The binder covers a broad surface on the biotin carboxyl carrier protein of acetyl-CoA carboxylase from Acidobacteriota. On one side lie the target's N-terminal helix and the strand that follows it, and on the other a second stretch of strand with its neighboring loops. Every structure and outcome described here comes from computational prediction, and none has been tested in an experiment.

Target sequence: MNIKEIKELMEAVRQNGIAELELERAGVKVRIRKEGHLAPMGSTLPVSTSNLTASHPVPLASSMGGSSVPTPSLPGSPVTADEEELYVVRSPIVGTFHRAPNPNAEPFVKPGDLVEPGRVLCIIEAMKLMNEIESEVSGEIAVIYLENGEPVEFGQALFGIRLVQKT

Starting binder, a 77-residue minibinder: PPHRPPLYTLRLLFDLRRGLTMEEIARRVHRLQLLIARIMRREYGSPDPRFRARIVFRPIREGGRPRVYVEINFFED

This is the structural model for those sequences.
């Protein structure tokens, strides 16, 4: 990295309101910090406290309900205690949604697939930068909200993952 | 199998201020990603290189200040 590029990084730090930037490559670190931004050292150690109040109170049957318009009339026994809980994976950037690493490859995941933290789920491409989106949780892919090649906005839902318990 | 280490790691710390949303931070992070990608293209000398990246956003509180930590790892495609 040359002096011109370092100056560009310094300007980017100023223009984007970045408190600290660190770039690491080949084991070498370049750190650019906003002047006067010092963190106190060692004075904020977390103190384990808290006992008490583990009692989780009350089931609130008092929601004014009042609106139960439709009553599901199906006599089945819904497994309510095992309700699906979907962890929604959202895009951190704007770009184009890709389900596979290239047009002829198999998709990274399909509905029904089991995933674990670190598993690549898709790519969001912007200007030839292929941003891999990984799962942060273990679970089953329950739904994929987008189709290959669709544009993606910041915060847009990409996947719904049915969580699994910790092992 | 072991994964290859990233070619570049970019770490950014943002102080949250009134009006600075996660959407705006994401836009600024994207501008930084493109700057790093340009540096990587120059250093690799490829006429049309494609790079992979992984981004993590972590809202944190340090000394009572809300902040966002961002880490971006860049890999050769």
């Amino acid at each position: 990295m040359n002096i011109k590029e370092i100056k560009e990084l310094m300007e980017a730090v100023r223009q984007n309101g970045i408190a600290e930037l660190e770039l690491e490559r080949a084991g070498v670190k370049v750190r650019i910090r906003k002047e006067g931004h010092l963190a106190p050292m060692g004075s904020t150690l977390p103190v384990s406290t808290s006992n008490l109040t583990a009692s989780h109170p009350v089931p609130l049957a008092s929601s004014m309900g009042g609106s139960s318009v439709p009553t599901p009339s199906l006599p089945g026994s819904p497994v309510t205690a095992d309700e699906e809980e979907l962890y929604v994976v959202r895009s951190p950037i704007v770009g184009t949604f890709h389900r596979a690493p290239n047009p002829n490859a198999e998709p990274f995941v399909k509905p029904g697939d089991l995933v674990e933290p670190g598993r690549v789920l898709c790519i969001i491409e912007a200007m030839k930068l292929m941003n891999e989106i990984e799962s942060e949780v273990s679970g089953e892919i329950a739904v994929i909200y987008l189709e290959n090649g669709e544009p993606v906005e910041f915060g847009q839902a990409l996947f719904g993952i049915r969580l699994v318990q910790k092992t | 199998p072991p994964h290859r280490p990233p070619l570049y790691t970019l770490r950014l710390l943002f102080d949250l201020r009134r009006g600075l949303t996660m959407e705006e931070i994401a836009r600024r992070v994207h501008r930084l990603q493109l700057l790093i990608a340009r540096i990587m293209r120059r250093e690799y000398g490829s006429p049309d290189p494609r790079f992979r990246a992984r981004i993590v956003f972590r809202p944190i509180r340090e000394g009572g200040r809300p902040r966002v930590y961002v880490e971006i790892n860049f890999f050769e495609d």

The binder's first strand pairs with target residues Ala19 to Glu24, its second strand pairs with target Met130 and Glu132, and its helix touches both regions. Each variant carries substitutions in the binder and is compared with the reference, the best design up to that point.

The first variant is R11N+L12Y+L34I. In the binder's first strand, Arg11 forms salt bridges with target Glu22 and Glu24, and Leu12 rests against target Ile18 and Leu21. Leu34, in the helix, touches target Met127. The combination is predicted to diminish binding greatly, and no reliable bound arrangement emerges. Lost charge pairing or crowding by the tyrosine could be responsible, but the effects cannot be separated.

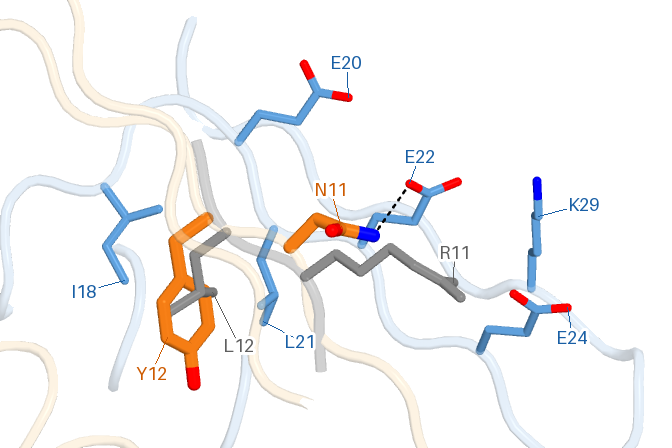
R11N and L12Y near target Ile18, Leu21, Glu22 and Glu24, with old side chains in gray, new ones in orange and target residues in blue. Dashes in these pictures mark polar contacts in a single prediction; the description keeps to bonds found in a majority of the models.

A26L+I39P alters the helix, where Ala26 meets target Phe154 and Ile39 meets target Glu5. Predicted affinity is lower. Leu26 lies against target Pro92 instead, and Pro39 stays beside Glu5, while binder Leu12 and Leu32 lose contact with target Ile18 and Ala12, respectively. Proline lacks the amide hydrogen that a helix needs, so local distortion is a plausible cause.

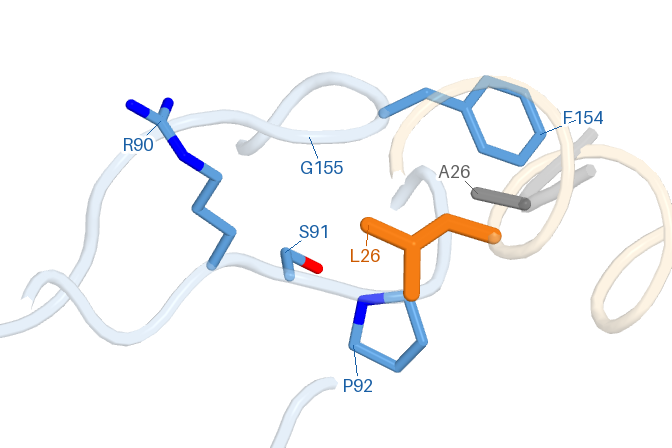
A26L beside target Pro92 and Phe154.

R11E+H30K+D77E reverses the charge facing target Glu22 and Glu24. It also replaces His30 and Asp77, which only graze target Ala126 and Met130. This variant is computed to be highly unfavorable, and its placement on the target is uncertain. Glu11 would probably be repelled by the target's glutamates. Both variants lacking Arg11 fare badly, which suggests that its salt bridges matter, although neither changes it alone.

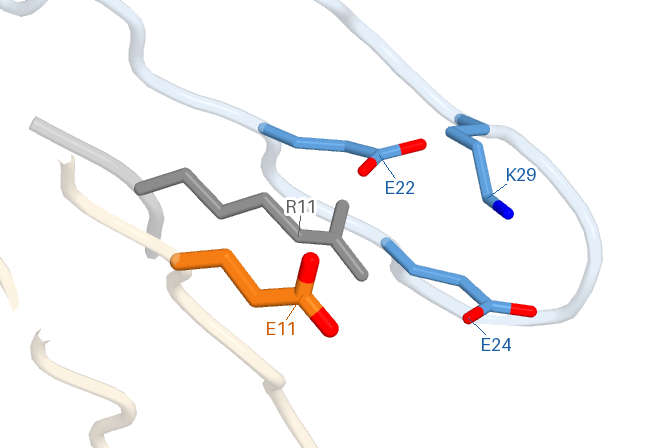
R11E near target Glu22, Glu24 and Lys29.

In L10K+P49G+F57Y, the original Leu10 lies on target Leu21 and Leu23, loop residue Pro49 brushes target Lys128, and Phe57 in the second strand covers target Pro92. The result is predicted to be strongly deleterious. The new residues keep the same neighbors, but contacts from binder Leu12 to target Leu21 and from binder Ile36 to target Leu23 disappear. The likeliest explanation is the cost of placing a charged lysine in a hydrophobic patch.

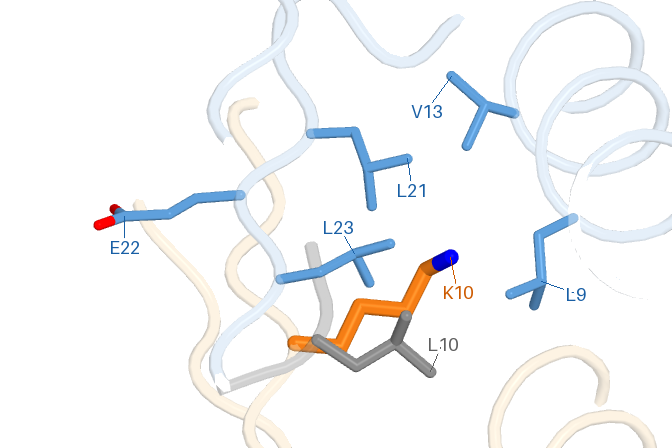
L10K among target Leu9, Val13, Leu21 and Leu23.

L10F+E23V replaces the same leucine, together with Glu23, a helix residue lying against target Phe154. The pair is predicted to diminish binding. Phe10 reaches target Leu9 as well as Leu21 and Leu23, but binder Leu12 and Leu32 lose some of their packing, and Val23 scarcely reaches Phe154. The ring may be too bulky here, so hydrophobic character alone may not be enough at position 10.

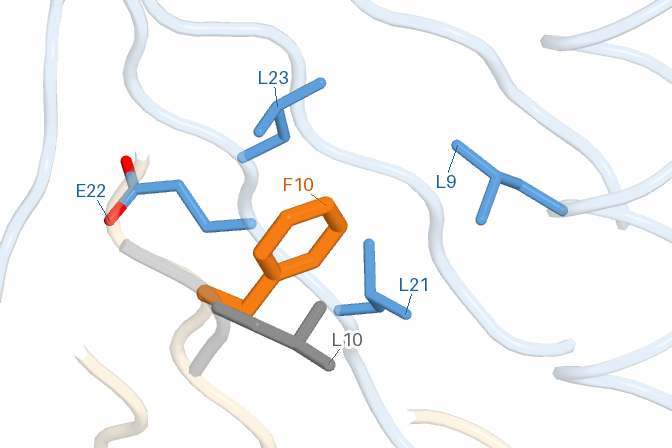
L10F beside target Leu9, Leu21 and Leu23.

L35M+R42E+R54Y involves both sides of the interface. In the helix, Leu35 contacts target Glu8 and Leu9, and Arg42 pairs with target Glu5. In the second strand, Arg54 pairs with target Glu132 and Glu134. The change is computed to be unfavorable. Met35 retains only Glu8, Glu42 sits near the like-charged Glu5, and Tyr54 touches Glu132 without a salt bridge. Removing positive charge opposite these acidic residues probably contributes.

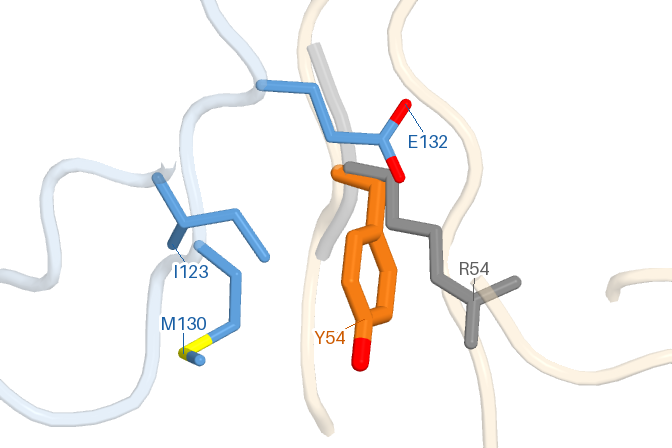
R54Y near target Ile123, Met130 and Glu132, with the old binder superimposed on the new pose.

R38E+R50W replaces helix residue Arg38, which forms a salt bridge with target Glu8, and loop residue Arg50, which lightly touches target Pro101, Lys128 and Met130. Predicted affinity is higher, and this variant becomes the reference. Trp50 settles against target Glu125, Lys128 and Met130. Glu38 makes no lasting contact, but binder Arg42 now pairs with Glu8. The broad indole ring likely supplies packing that arginine did not, while Arg42 may compensate for the lost bridge.

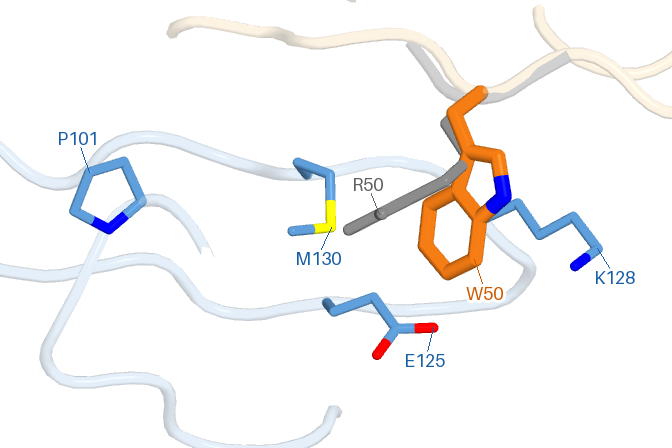
R50W among target Pro101, Glu125, Lys128 and Met130.

R52Y+A53V lies in the second strand. Arg52 forms a salt bridge with target Glu132 and a hydrogen bond to the backbone of target Pro101. Ala53 touches target Leu129 and pairs through its backbone with target Met130 and Glu132. The substitutions are predicted to be deleterious. Val53 preserves the pairing and also reaches target Asn131, while Tyr52 lies on Met130 and Glu132. The added packing apparently does not repay the loss of arginine's polar interactions.

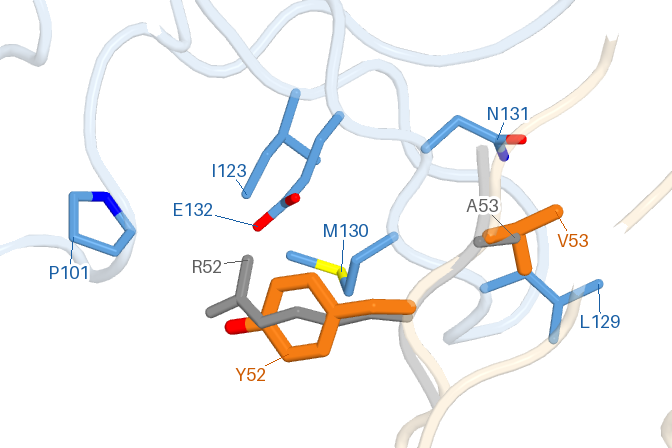
R52Y and A53V near target Pro101, Leu129, Met130, Asn131 and Glu132.

In D15P+E23R+L32M, the original Asp15 skims target Ala19 from the first strand, Glu23 contacts target Phe154, and helix residue Leu32 sits against target Ala12, Asn16 and Ile18. This set is predicted to be neutral, so the reference stands. Pro15 remains peripheral, Arg23 still lies on Phe154, and Met32 keeps Ala12 and Ile18. Position 23 may accept either charge because both long side chains can lie against the ring.

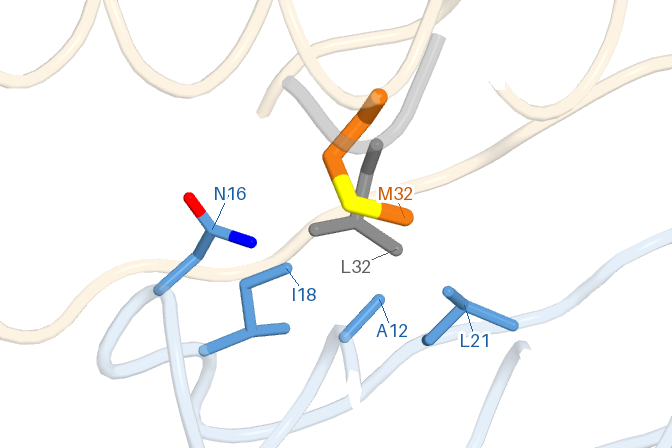
L32M near target Ala12, Asn16, Ile18 and Leu21.

P2I+H30Q+L34F changes Pro2, which has no consistent target partner, and two helix residues. In the current reference, His30 touches target Val94, and Leu34 touches target Ala126 and Met127. The variant is predicted to boost binding and is carried forward. Ile2 remains uninvolved, Gln30 contacts target Ile93 and hydrogen-bonds to the Val94 backbone, and Phe34 extends its reach to target Leu129. Both the new hydrogen bond and the wider hydrophobic coverage could explain the gain.

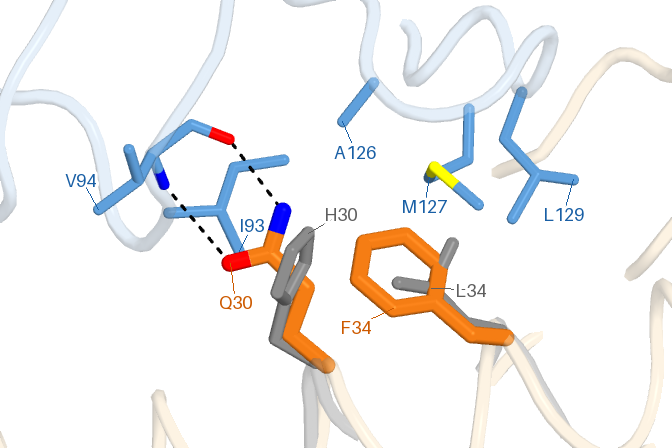
H30Q and L34F beside target Ile93, Val94, Ala126, Met127 and Leu129.

L35Q+I36L+E71Q replaces Leu35, against target Glu8 and Leu9, and Ile36, against target Leu23. Glu71, in the third strand, has no regular contact. Predicted affinity falls. Leu36 keeps its partner and Gln71 gains none, but Gln35 only skirts target Ala12, Gln15 and Asn16. A polar amide is probably a poor replacement for leucine on this face of the target helix.

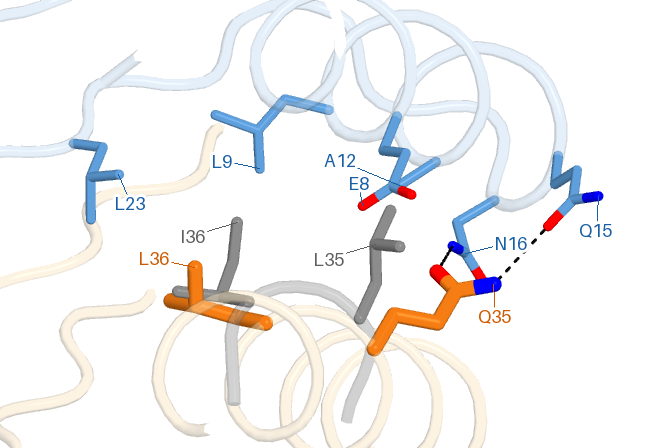
L35Q and I36L near target Glu8, Leu9, Ala12, Gln15, Asn16 and Leu23.

L32M+R65E+R67Y returns to Leu32, still against target Ala12, Asn16 and Ile18, and replaces two third-strand arginines that do not engage the target. It is computed to be favorable and becomes the reference. Met32 contacts Ala12 and Ile18, Glu65 and Tyr67 find no stable partners, and binder Leu35 loosens from target Glu8. These contacts do not explain the gain. Since L32M also appears in a neutral variant, an indirect effect of the other substitutions is possible.

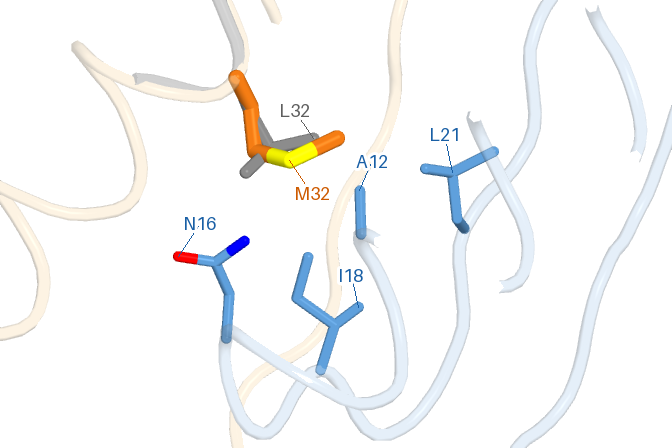
L32M with target Ala12, Asn16, Ile18 and Leu21.

In T9E+Q33Y, the original Thr9 pairs through its backbone with target Glu24, while helix residue Gln33 touches target Leu129 and hydrogen-bonds to target Asn131. Predicted affinity is much lower. The binder shifts, and Glu9 keeps the backbone pairing but brings a negative charge close to Glu24. Tyr33 contacts target Ile93 and Leu129 without the bond to Asn131. Repulsion and the missing hydrogen bond may both contribute.

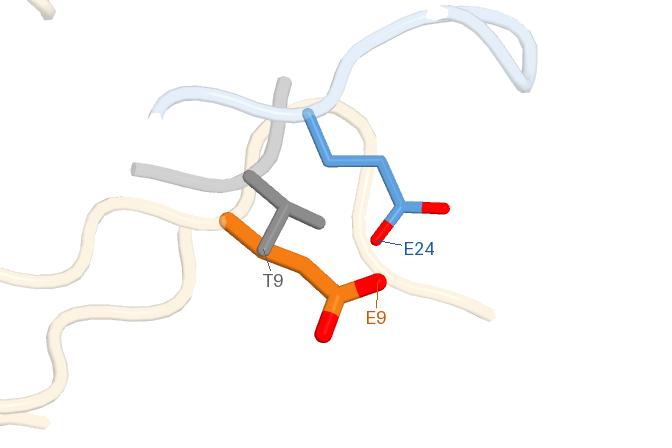
T9E beside target Glu24.

F14L+L35S shortens Phe14, a first-strand residue on target Ile18, and Leu35, which by now only brushes target Glu8, Leu9 and Ala12. The pair is predicted to be deleterious. The binder changes position, with Leu14 still on Ile18 and Ser35 just reaching Ala12. The smaller side chains probably bury less hydrophobic surface. Methionine, glutamine and serine at position 35 all occur in variants that lose ground, though always alongside other substitutions.

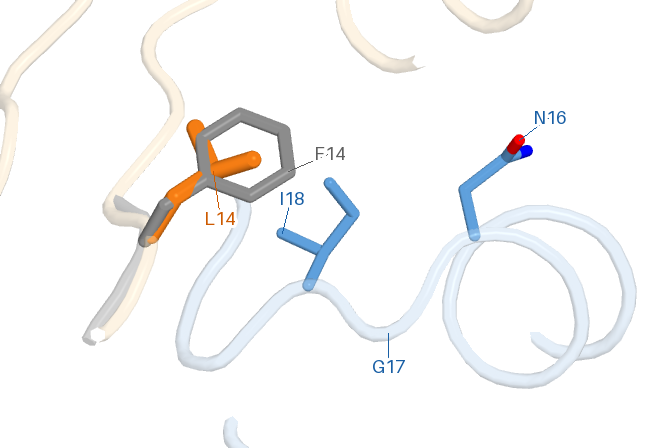
F14L near target Asn16, Gly17 and Ile18.

R28N+W50Q+F51L replaces helix residue Arg28, hydrogen-bonded to the backbone of target Asn16, and Trp50, against target Glu125, Lys128 and Met130. Phe51, in the second strand, makes backbone bonds to Lys128 and Met130. The variant is computed to be unfavorable. Asn28 preserves its hydrogen bond, but Gln50 and Leu51 each retain only Met130. This is consistent with the tryptophan helping to hold that edge of the interface.

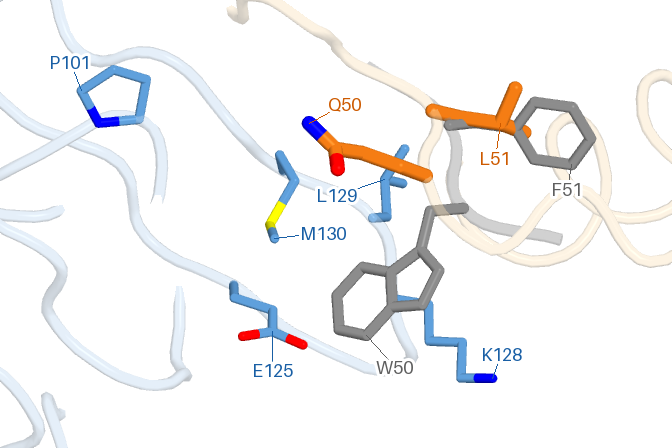
W50Q and F51L near target Glu125, Lys128 and Met130.

R28Y+F51M+Y67A again changes Arg28, at target Asn16, and Phe51, paired with target Lys128 and Met130, along with Tyr67, which has no settled target contact. The combination is predicted to diminish binding. The binder moves, and Tyr28 lies on target Asn16 and Gly17 without the hydrogen bond. Met51 keeps the backbone pairing and adds target Leu129, while Ala67 stays uninvolved. The lost bond may matter, as may the removal of aromatic residues that could support the binder's own fold.

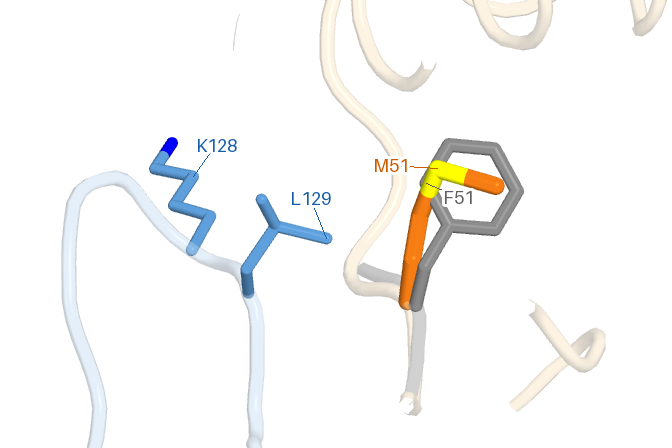
F51M beside target Lys128 and Leu129.

The best design overall is the reference established by L32M+R65E+R67Y, which carries P2I+H30Q+L32M+L34F+R38E+R50W+R65E+R67Y relative to the start. Its predicted affinity is much higher than that of the starting binder, and its interface is modelled with confidence.

Final binder: PIHRPPLYTLRLLFDLRRGLTMEEIARRVQRMQFLIAEIMRREYGSPDPWFRARIVFRPIREGGEPYVYVEINFFED

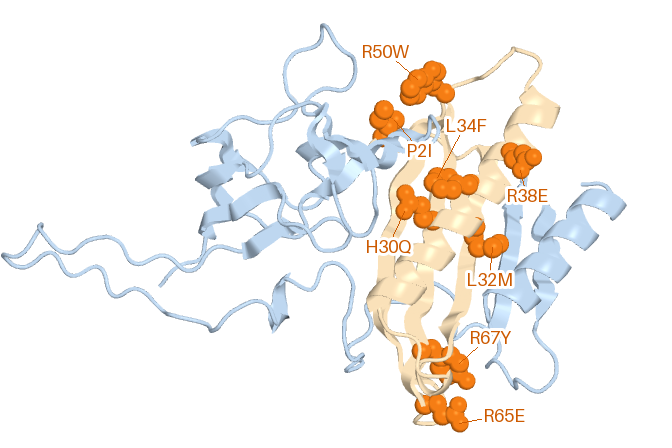
The final complex, with the target in pale blue, the binder in pale orange and side chains that differ from the start as orange spheres.

The predictions favor a binder that pairs with both target strands and matches the side chains around them, although each preference is inferred from combined substitutions. At target Ile18, Leu21 and Leu23, they favor the hydrophobic set of binder Leu10, Leu12, Phe14 and Ile36, with leucine retained at position 35 beside the target helix. Opposite the target's glutamates, they favor arginine at binder positions 11, 42, 52 and 54. Around target residues 125 to 130, the preferred design uses the large aromatic side chains of Phe34 and Trp50 and keeps Phe51. Binder Arg28, Gln30 and Gln33 supply hydrogen bonds to target Asn16, Val94 and Asn131, respectively. The predictions disfavor acidic residues at binder positions 9, 11 and 42, charge or extra bulk at 10, polar residues at 35, and proline within the helix.